# Side-chain edits at the interface of a minibinder and a Bacillales cytoplasmic protein

The binder covered a mixed surface of strands, loops and helices on its target, a cytoplasmic protein from Bacillales. The strands presented tyrosines, aliphatic side chains and hydrogen-bonding groups, while the loops contributed glycines and both acidic and basic residues.

Target sequence: MTIYIAFLRGINVGGHNKIKMAELKQMFEKMGFKRVKTYIQSGNVLFESDEKEQFIHEHIEHEIKAVFGFAISVVLRTFSELERITEECPFSKEAIMAAEASSEGESLYVALLLEVPSQEKIERLSAFRTEYEDFQVEGREVYLLLRKSIRNSKLAINVQKLGVPVTIRNWKTMNKLTALAKEIEA

Starting minibinder, 94 residues: MKFKLEYHENISDEGEPYAAFYVILDEEYAKPDDEFDDIIVSFKLPENFDVKKMAKELEEKINGKDLTEDEVKSILKESIKKYGVTEYESMNLD

Backbone model:
């Protein structure tokens, strides 16, 4: 049995693609997933399965369309991957603290990619690195460190143009999901 | 009942920055028969909006306080009005 986190793209924000978390949880349970738990309206779903990851991914996307009537891309991670993401942040504690001290909002975000982006796309993204906005790529994750805010962040906008499906979560969400997954494992 | 305020600032998959405030039951103090559906308020972040101040004010009024559901809804509605949030989406605020 493997613990997974499904990150739904493009739901419940901006008045589009409305999904109630209770209905989403019920859908996952009817699919036969175990220990299903949702976290916040952005569509983060924890569950257990012994099925293969590709099969899980394809089935979740199919069922969302069947149940809710619209197509949603899903990013899937294992608990092991989530632990690595939260424990191996490439920004130093000092850099994070400095950004938090200067930021008008939250300073650390993770862009979760469906696939590893091409080196060409990563190189283009570097043009948006400034003294206020930095990023680091680790596999299928792009960490964003913002010293002002995500509002009007050209970096945050352009990470969504890497040519692969991307969804962004703030650091609070990533840490909460890791904690919830640990509770399921225990 | 005791509640907690969670605050999030993020960017949508369409590139729109937004704030989301969640009122959840404080599980440390929750009784087995307490029933509460999380309250969610989200809105696009206006230019120069002091979301940290709004969040801190809400935390001070909500966290650690013994409130009814109606009282916490009133606190949220008053804050929304005070900070000039005219376009927002909500779940369970009514």
């Amino acid at each position: 049995m493997t613990i997974y986190i499904a990150f739904l793209r493009g739901i419940n924000v901006g008045g589009h693609n409305k999904i109630k978390m209770a209905e989403l949880k019920q859908m996952f349970e009817k699919m036969g997933f175990k220990r299903v738990k949702t976290y916040i309206q952005s569509g983060n779903v924890l569950f257990e399965s012994d099925e293969k990851e590709q099969f899980i991914h394809e089935h979740i996307e199919h069922e969302i369309k069947a149940v809710f009537g619209f197509a949603i891309s899903v990013v899937l991670r294992t608990f092991s991957e989530l632990e690595r993401i939260t424990e191996e942040c490439p920004f130093s504690k000092e850099a994070i603290m400095a950004a938090e001290a200067s930021s008008e909002g939250e300073s650390l975000y993770v862009a979760l990619l469906l696939e590893v982006p091409s080196q060409e796309k990563i190189e283009r993204l570097s043009a948006f690195r400034t003294e206020y906005e930095d990023f680091q790529v680790e596999g299928r994750e792009v960490y964003l460190l913002l010293r002002k805010s995500i509002r009007n962040s050209k970096l945050a906008i352009n990470v969504q143009k890497l040519g692969v499906p991307v969804t962004i979560r703030n650091w609070k969400t990533m840490n909460k999901l890791t904690a919830l997954a640990k509770e399921i494992e225990a | 009942m005791k509640f907690k305020l969670e605050y999030h600032e993020n960017i949508s998959d369409e590139g729109e920055p937004y704030a989301a405030f969640y009122v959840i039951l404080d599980e440390e103090y929750a009784k087995p028969d307490d029933e509460f559906d999380d309250i969610i308020v989200s809105f696009k972040l206006p230019e120069n909006f002091d979301v940290k101040k709004m969040a801190k004010e809400l935390e001070e009024k909500i966290n650690g306080k013994d409130l009814t559901e109606d009282e916490v809804k009133s606190i949220l509605k008053e804050s929304i009005k005070k900070y000039g949030v005219t376009e927002y989406e909500s779940m369970n605020l009514d």

All structures, and all gains, losses and ties in binding, were computed rather than measured. Each step was compared with the parent sequence, the best design up to that point.

## Step 1: p.Glu6Phe, p.Glu9Phe, p.Gly15Asn, p.Lys52Asn

As long as these four edits were included, the binder was predicted to fall far short of the parent sequence. In the parent, Glu6 and Glu9 of the first strand had bonded to target Tyr39 and Arg151 respectively, and helical Lys52 to the backbone of target Ser103. The variant could not be placed reliably, leaving the cause unresolved.

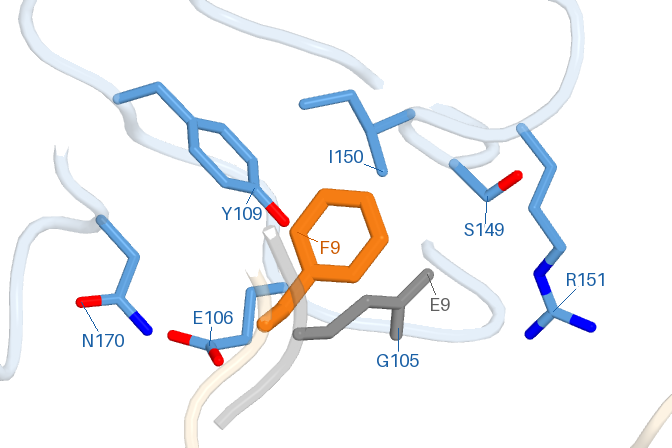
The p.Glu9Phe edit overlaid on the parent pose, with the old side chain gray, the new one orange, and target residues including Glu106 and Arg151 blue. The close-ups each come from a single predicted structure, whose polar contacts are dashed; the text follows the consensus of the predictions, so the two can differ.

## Step 2: p.His8Tyr, p.Glu9Asp, p.Asp13Phe, p.Glu14Arg

This variant was expected to bind far less tightly than the parent sequence. Binder His8 had hydrogen-bonded to target Asn170, and Asp13, in the following loop, to target Gly10 and Thr167. Phenylalanine cannot replace aspartate's side-chain bonds, but no dependable model of the complex was available to test that explanation.

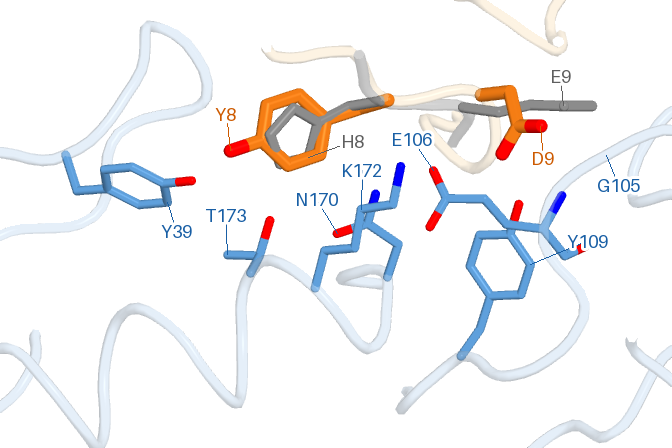
The p.His8Tyr and p.Glu9Asp edits overlaid on the parent pose, near target Tyr109, Asn170 and Lys172.

## Step 3: p.Gly15Lys

In comparison to the parent sequence, the binder carrying p.Gly15Lys showed a large loss of predicted affinity. Binder Gly15, on the second strand, had only grazed target Ile157 and Gln160, yet its replacement left no credible binding mode. The site may need glycine's small size or backbone freedom, which could also bear on step 1.

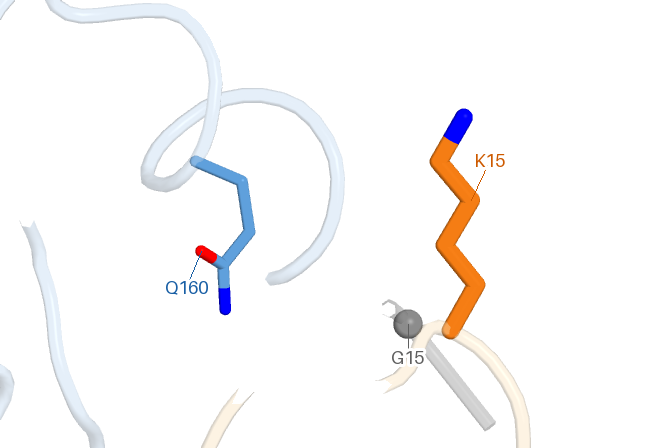
The p.Gly15Lys edit beside target Gln160.

## Step 4: p.Glu9Pro, p.Asp13Leu

Predicted affinity for this pair was severely compromised relative to the parent sequence, and the variant's placement was uncertain. Binder Glu9 had made backbone hydrogen bonds to target Glu106 and Tyr109. Proline, lacking an amide hydrogen, may have disrupted that pairing, while leucine removed the polar group at binder position 13.

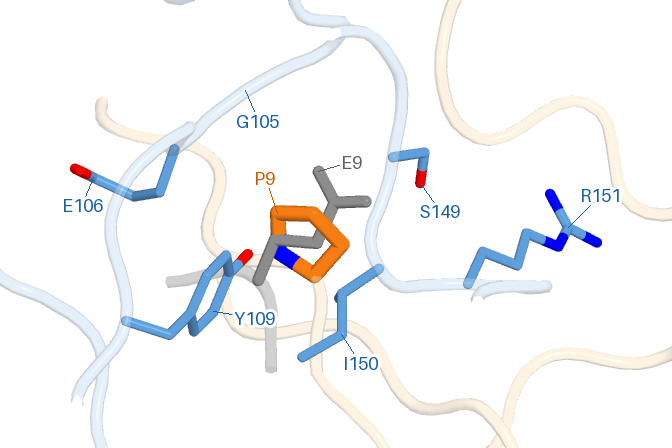
The p.Glu9Pro edit near target Glu106, Tyr109 and Arg151.

## Step 5: p.Glu9Phe

The binder was changed by p.Glu9Phe alone, with essentially no net effect on modelled binding. The salt bridge to target Arg151 disappeared, but the new residue lay against target Gly105 and Glu106, and its backbone bonded to target Tyr109 and Asn170. These contacts apparently offset the loss, and the parent sequence was retained.

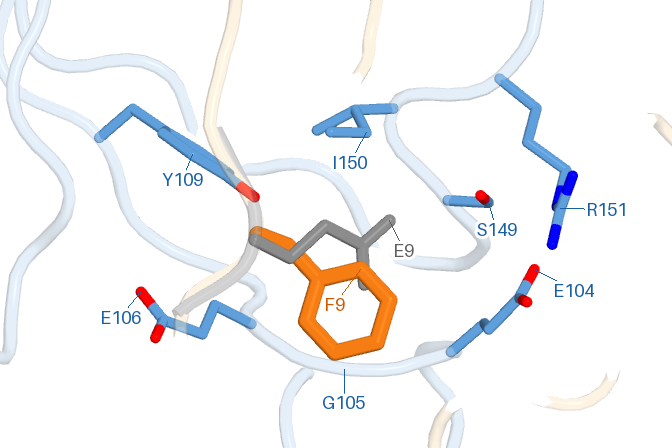
The p.Glu9Phe edit near target Gly105, Glu106 and Arg151.

## Step 6: p.Pro17Ala

Computed binding after p.Pro17Ala was better than that of the parent sequence. Both residues rested against target Arg151 from the second strand. Binder Glu9 gained a hydrogen bond to the backbone of target Glu106, although some contacts with target Gly10 and Ile168 lapsed. Alanine may simply have suited a strand better than proline. The edit was carried forward.

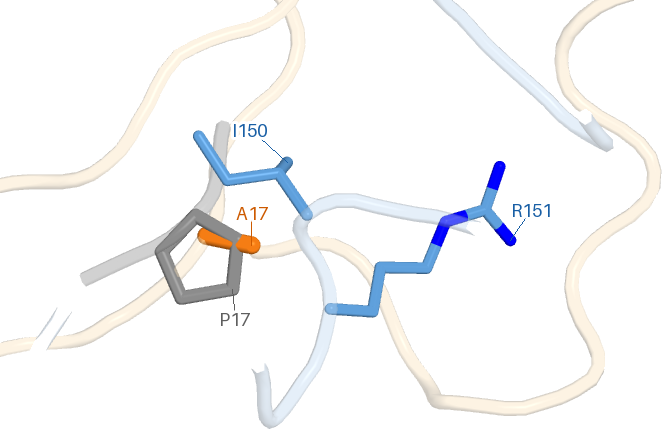
The p.Pro17Ala edit beside target Ile150 and Arg151.

## Step 7: p.Glu6Val, p.His8Trp

With both edits included, the binder was predicted to underperform the parent sequence by a wide margin. Binder Val6 could not keep the hydrogen bond to target Tyr39, and Trp8 exchanged a bond to target Asn170 for packing against target Ile40, Ser42 and Asn170. Added bulk seemed a poor substitute for these polar contacts, though neither edit was tested alone.

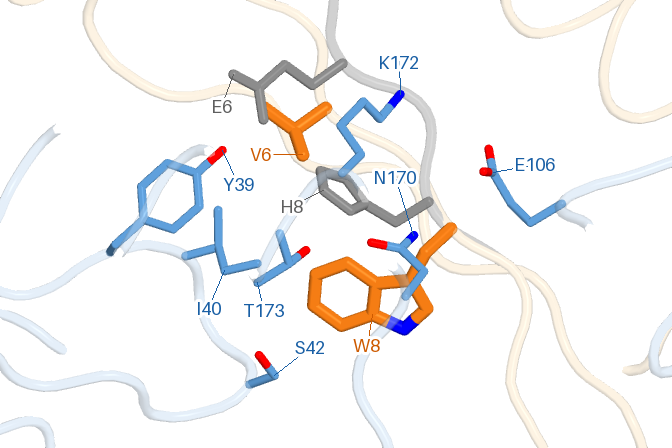
The p.Glu6Val and p.His8Trp edits near target Tyr39, Ile40 and Asn170.

## Step 8: p.Tyr7Phe, p.Asp13Pro, p.Lys52Ser, p.Met91Tyr

This variant was expected to bind less tightly than the parent sequence. Binder Phe7 kept the backbone bond to target Lys172, and position 91, on the fourth strand, remained peripheral. Binder Pro13, however, forfeited a salt bridge to target Arg9, and Ser52 lost packing against target Glu104 and Gly105 while bonding to the former's backbone. Either loss could have contributed.

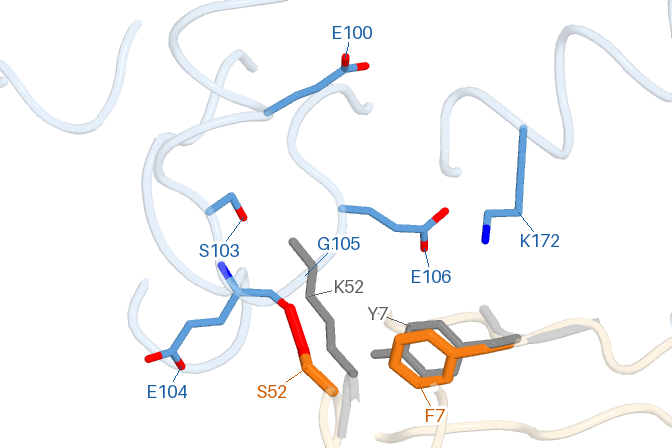
The p.Lys52Ser and p.Tyr7Phe edits with target Ser103, Glu104 and Lys172.

## Step 9: p.Glu9Phe, p.Glu89Ile

Compared with the parent sequence, the binder carrying this pair showed a gain in predicted affinity. The binder shifted on the target: Phe9 lay against target Gly105 and Glu106, with backbone bonds to target Glu106, Tyr109 and Asn170. On the fourth strand, Ile89 traded glutamate's bond to target Gly15 for a main-chain bond with target Gly14. Since p.Glu9Phe had been neutral before Ala17 was present, the benefit may have depended on the combination. Both edits were kept.

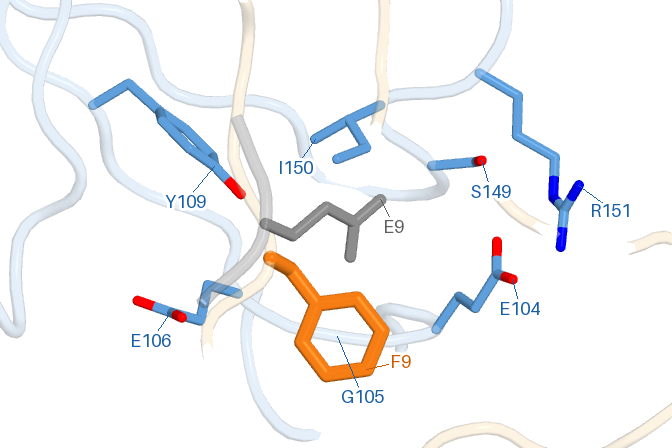
The p.Glu9Phe edit near target Gly105, Glu106 and Tyr109.

## Step 10: p.Asp13Gly, p.Ile39Asn, p.Ile40Lys, p.Glu47Pro

Modelled affinity for this set was heavily compromised relative to the parent sequence. Binder Gly13 gave up the salt bridge to target Arg9 and hydrogen bonds to target Thr167 and Ile168, and Pro47, in another binder loop, lost a salt bridge to target Arg151. On the third strand, Lys40 still met target Gln41, while Asn39 made no lasting contact. Removing two acids that faced arginines was a plausible cause.

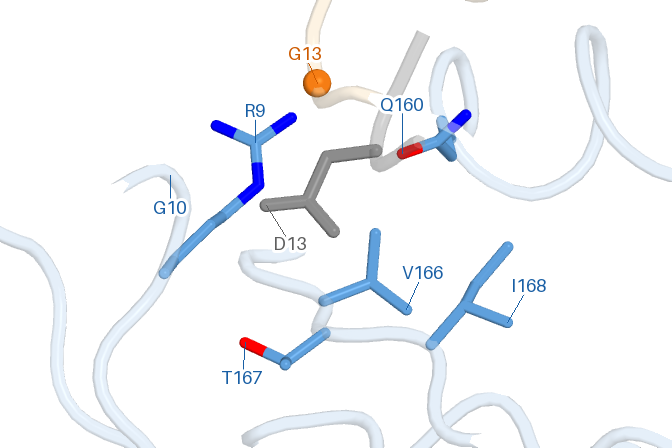
The p.Asp13Gly edit near target Arg9, Thr167 and Ile168.

## Step 11: p.Ile40Glu

The binder was changed by p.Ile40Glu, and little followed for predicted binding. Glutamate leaned on target Gln41 as isoleucine had, suggesting that this polar neighbour did not require a hydrophobic partner. The parent sequence was retained.

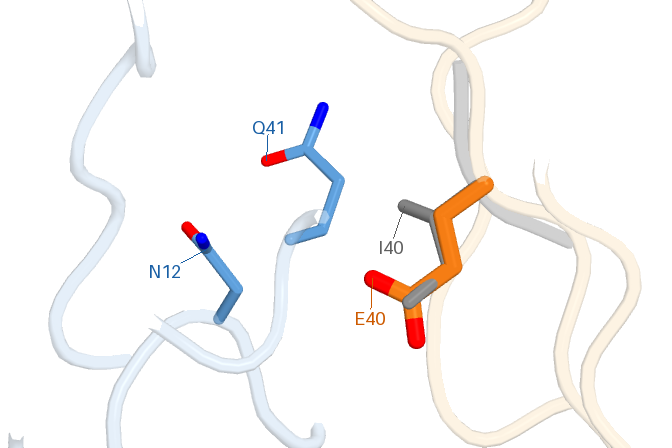
The p.Ile40Glu edit beside target Asn12 and Gln41.

## Step 12: p.Asp13Glu

Computed binding after p.Asp13Glu was on par with that of the parent sequence. The longer acid preserved the salt bridge to target Arg9 and bonded to the backbone of target Gly10 in place of target Thr167 and Ile168. Charge thus appeared to matter more than the exact hydrogen bonds. The edit was not adopted.

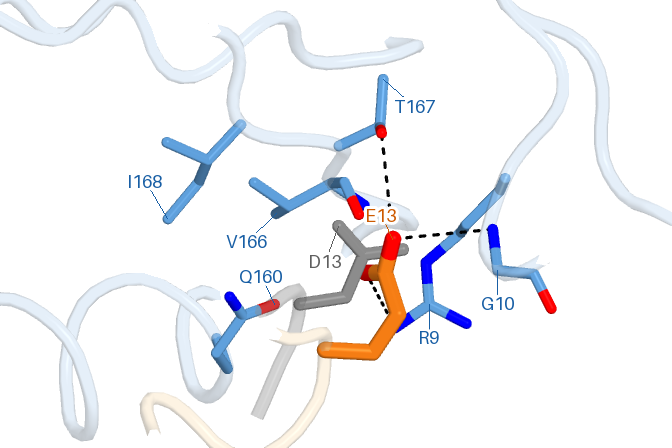
The p.Asp13Glu edit near target Arg9, Gly10 and Thr167.

## Step 13: p.Asp13Asn, p.Ile89Ala

As long as it carried these two edits, the binder was expected to trail the parent sequence badly. Binder Asn13 still touched target Arg9 but formed no salt bridge, and Ala89 and Ser90 both lost bonds to target Gly14. This was consistent with a need for charge at position 13, although the fourth-strand losses could equally have been responsible.

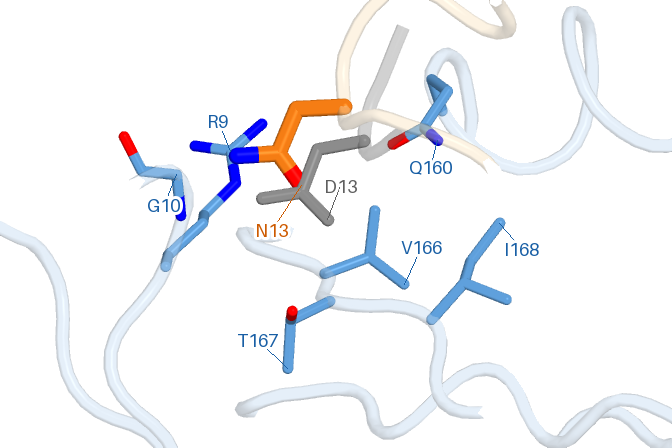
The p.Asp13Asn edit near target Arg9 and Gln160.

## Step 14: p.Leu45Arg, p.Ser90His

This variant was predicted to bind about as well as the parent sequence. In a binder loop, Arg45 gained a salt bridge to target Glu104, but surrendered leucine's packing against target Ile150 and Arg151 and brought like charges together. Binder His90 replaced hydrogen bonds to target Asn12 and Gly14 with packing against target Asn12 and Lys18. Gains and losses seemingly cancelled, and neither edit was kept.

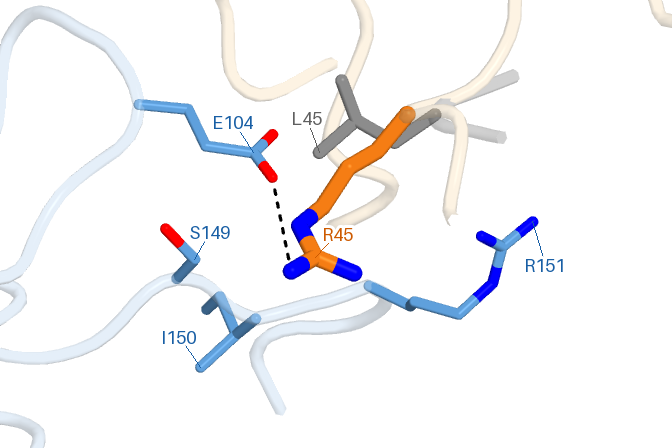
The p.Leu45Arg edit near target Glu104, Ile150 and Arg151.

## Step 15: p.Phe9His, p.Asp13Trp, p.Gly15Phe, p.Asp38Leu

Against the parent sequence, the binder carrying these edits showed a steep loss of computed affinity, and no trustworthy complex emerged. Binder loop residue Asp38 had contacted target Met21 and Gln41. Its replacement may have mattered, but so may the loss of the Asp13 charge or the added bulk at binder position 15.

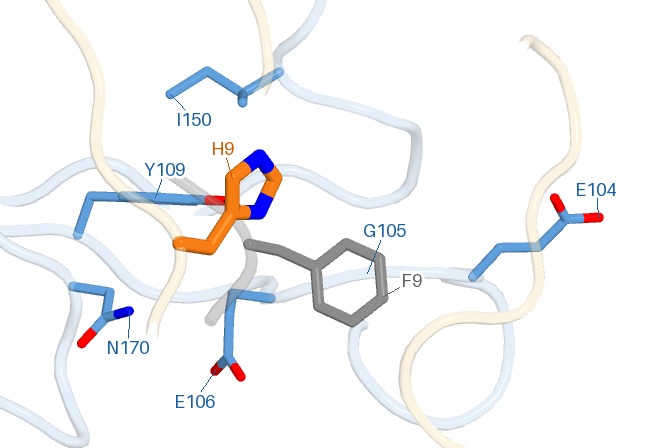
The p.Phe9His edit near target Glu106, Tyr109 and Asn170.

## Step 16: p.Tyr7Leu, p.Ile40Ser, p.Ser42Ile, p.Ile89Glu

Predicted affinity for this set was improved over the parent sequence. Binder Ser40 added side-chain and backbone hydrogen bonds to target Gln41, and the restored Glu89 bonded to the backbone of target Gly14 and Gly15. Binder Leu7 kept the main-chain bond to target Lys172, while Ile42, on the third strand, only brushed target Asn12. The new polar contacts offered a likely explanation, although no edit was isolated. All four were carried forward.

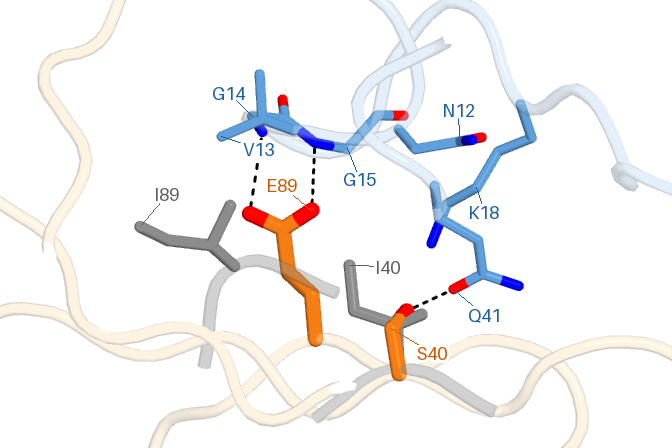
The p.Ile89Glu and p.Ile40Ser edits near target Gly14, Gly15 and Gln41, with the old binder overlaid on the new pose.

## Step 17: p.Tyr22Thr, p.Met91His

The binder was changed by this pair, and severe impairment of modelled binding followed. On the second strand, Tyr22 had spanned target Ile40 and Gln41, whereas threonine reached only the former. Binder His91 lost methionine's packing against target Lys18 and Lys20, though it met target Asn12. Reduced coverage of these loops probably contributed, and the parent sequence stood.

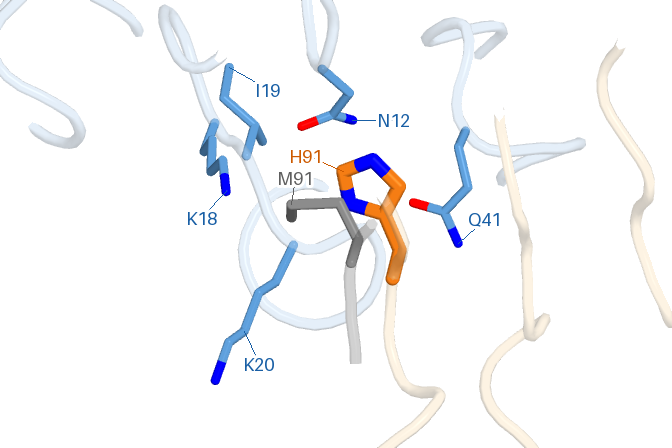
The p.Met91His edit near target Lys18, Lys20 and Gln41.

## The resulting design and the target's preferences

The best design came from step 16 and was predicted to bind far better than the start. It carried p.Tyr7Leu, p.Glu9Phe, p.Pro17Ala, p.Ile40Ser and p.Ser42Ile, and its interface was modelled with confidence.

Final sequence: MKFKLELHFNISDEGEAYAAFYVILDEEYAKPDDEFDDISVIFKLPENFDVKKMAKELEEKINGKDLTEDEVKSILKESIKKYGVTEYESMNLD

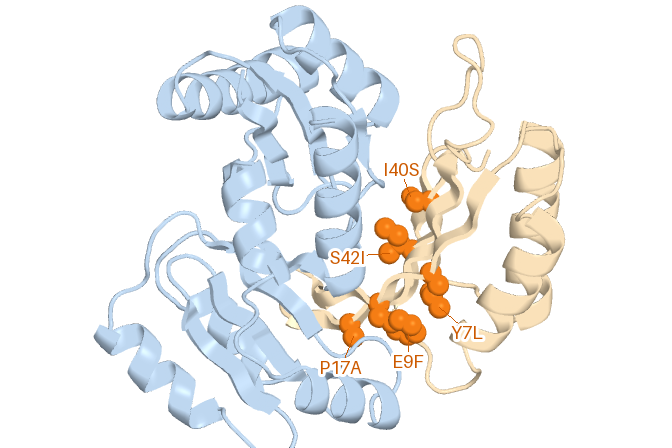
The final complex, with the target pale blue, the binder pale orange and side chains differing from the start as orange spheres.

The predictions favored a binder whose first strand bonded through its backbone to target Lys172 and Tyr109, from positions 7 and 9, where more than one side chain was tolerated. Alongside these, polar Glu6 and His8 engaged target Tyr39 and Asn170, and hydrophobic Ile11, never varied, sat among target Tyr109, Ile150, Ala156 and Ile168. They also favored an acid at binder position 13 facing target Arg9, glycine at 15, and alanine over proline at 17.

On the weaker evidence of combined edits, the preferred binder surrounded target Gln41 with aromatic Tyr22, small polar Ser40 and flexible Met91, and offered Glu89 to the target's glycine-rich loop. The models argued against a bulky residue at binder position 15 and, less directly, against an uncharged residue at 13, proline at 9, and hydrophobic replacements at 6 and 8.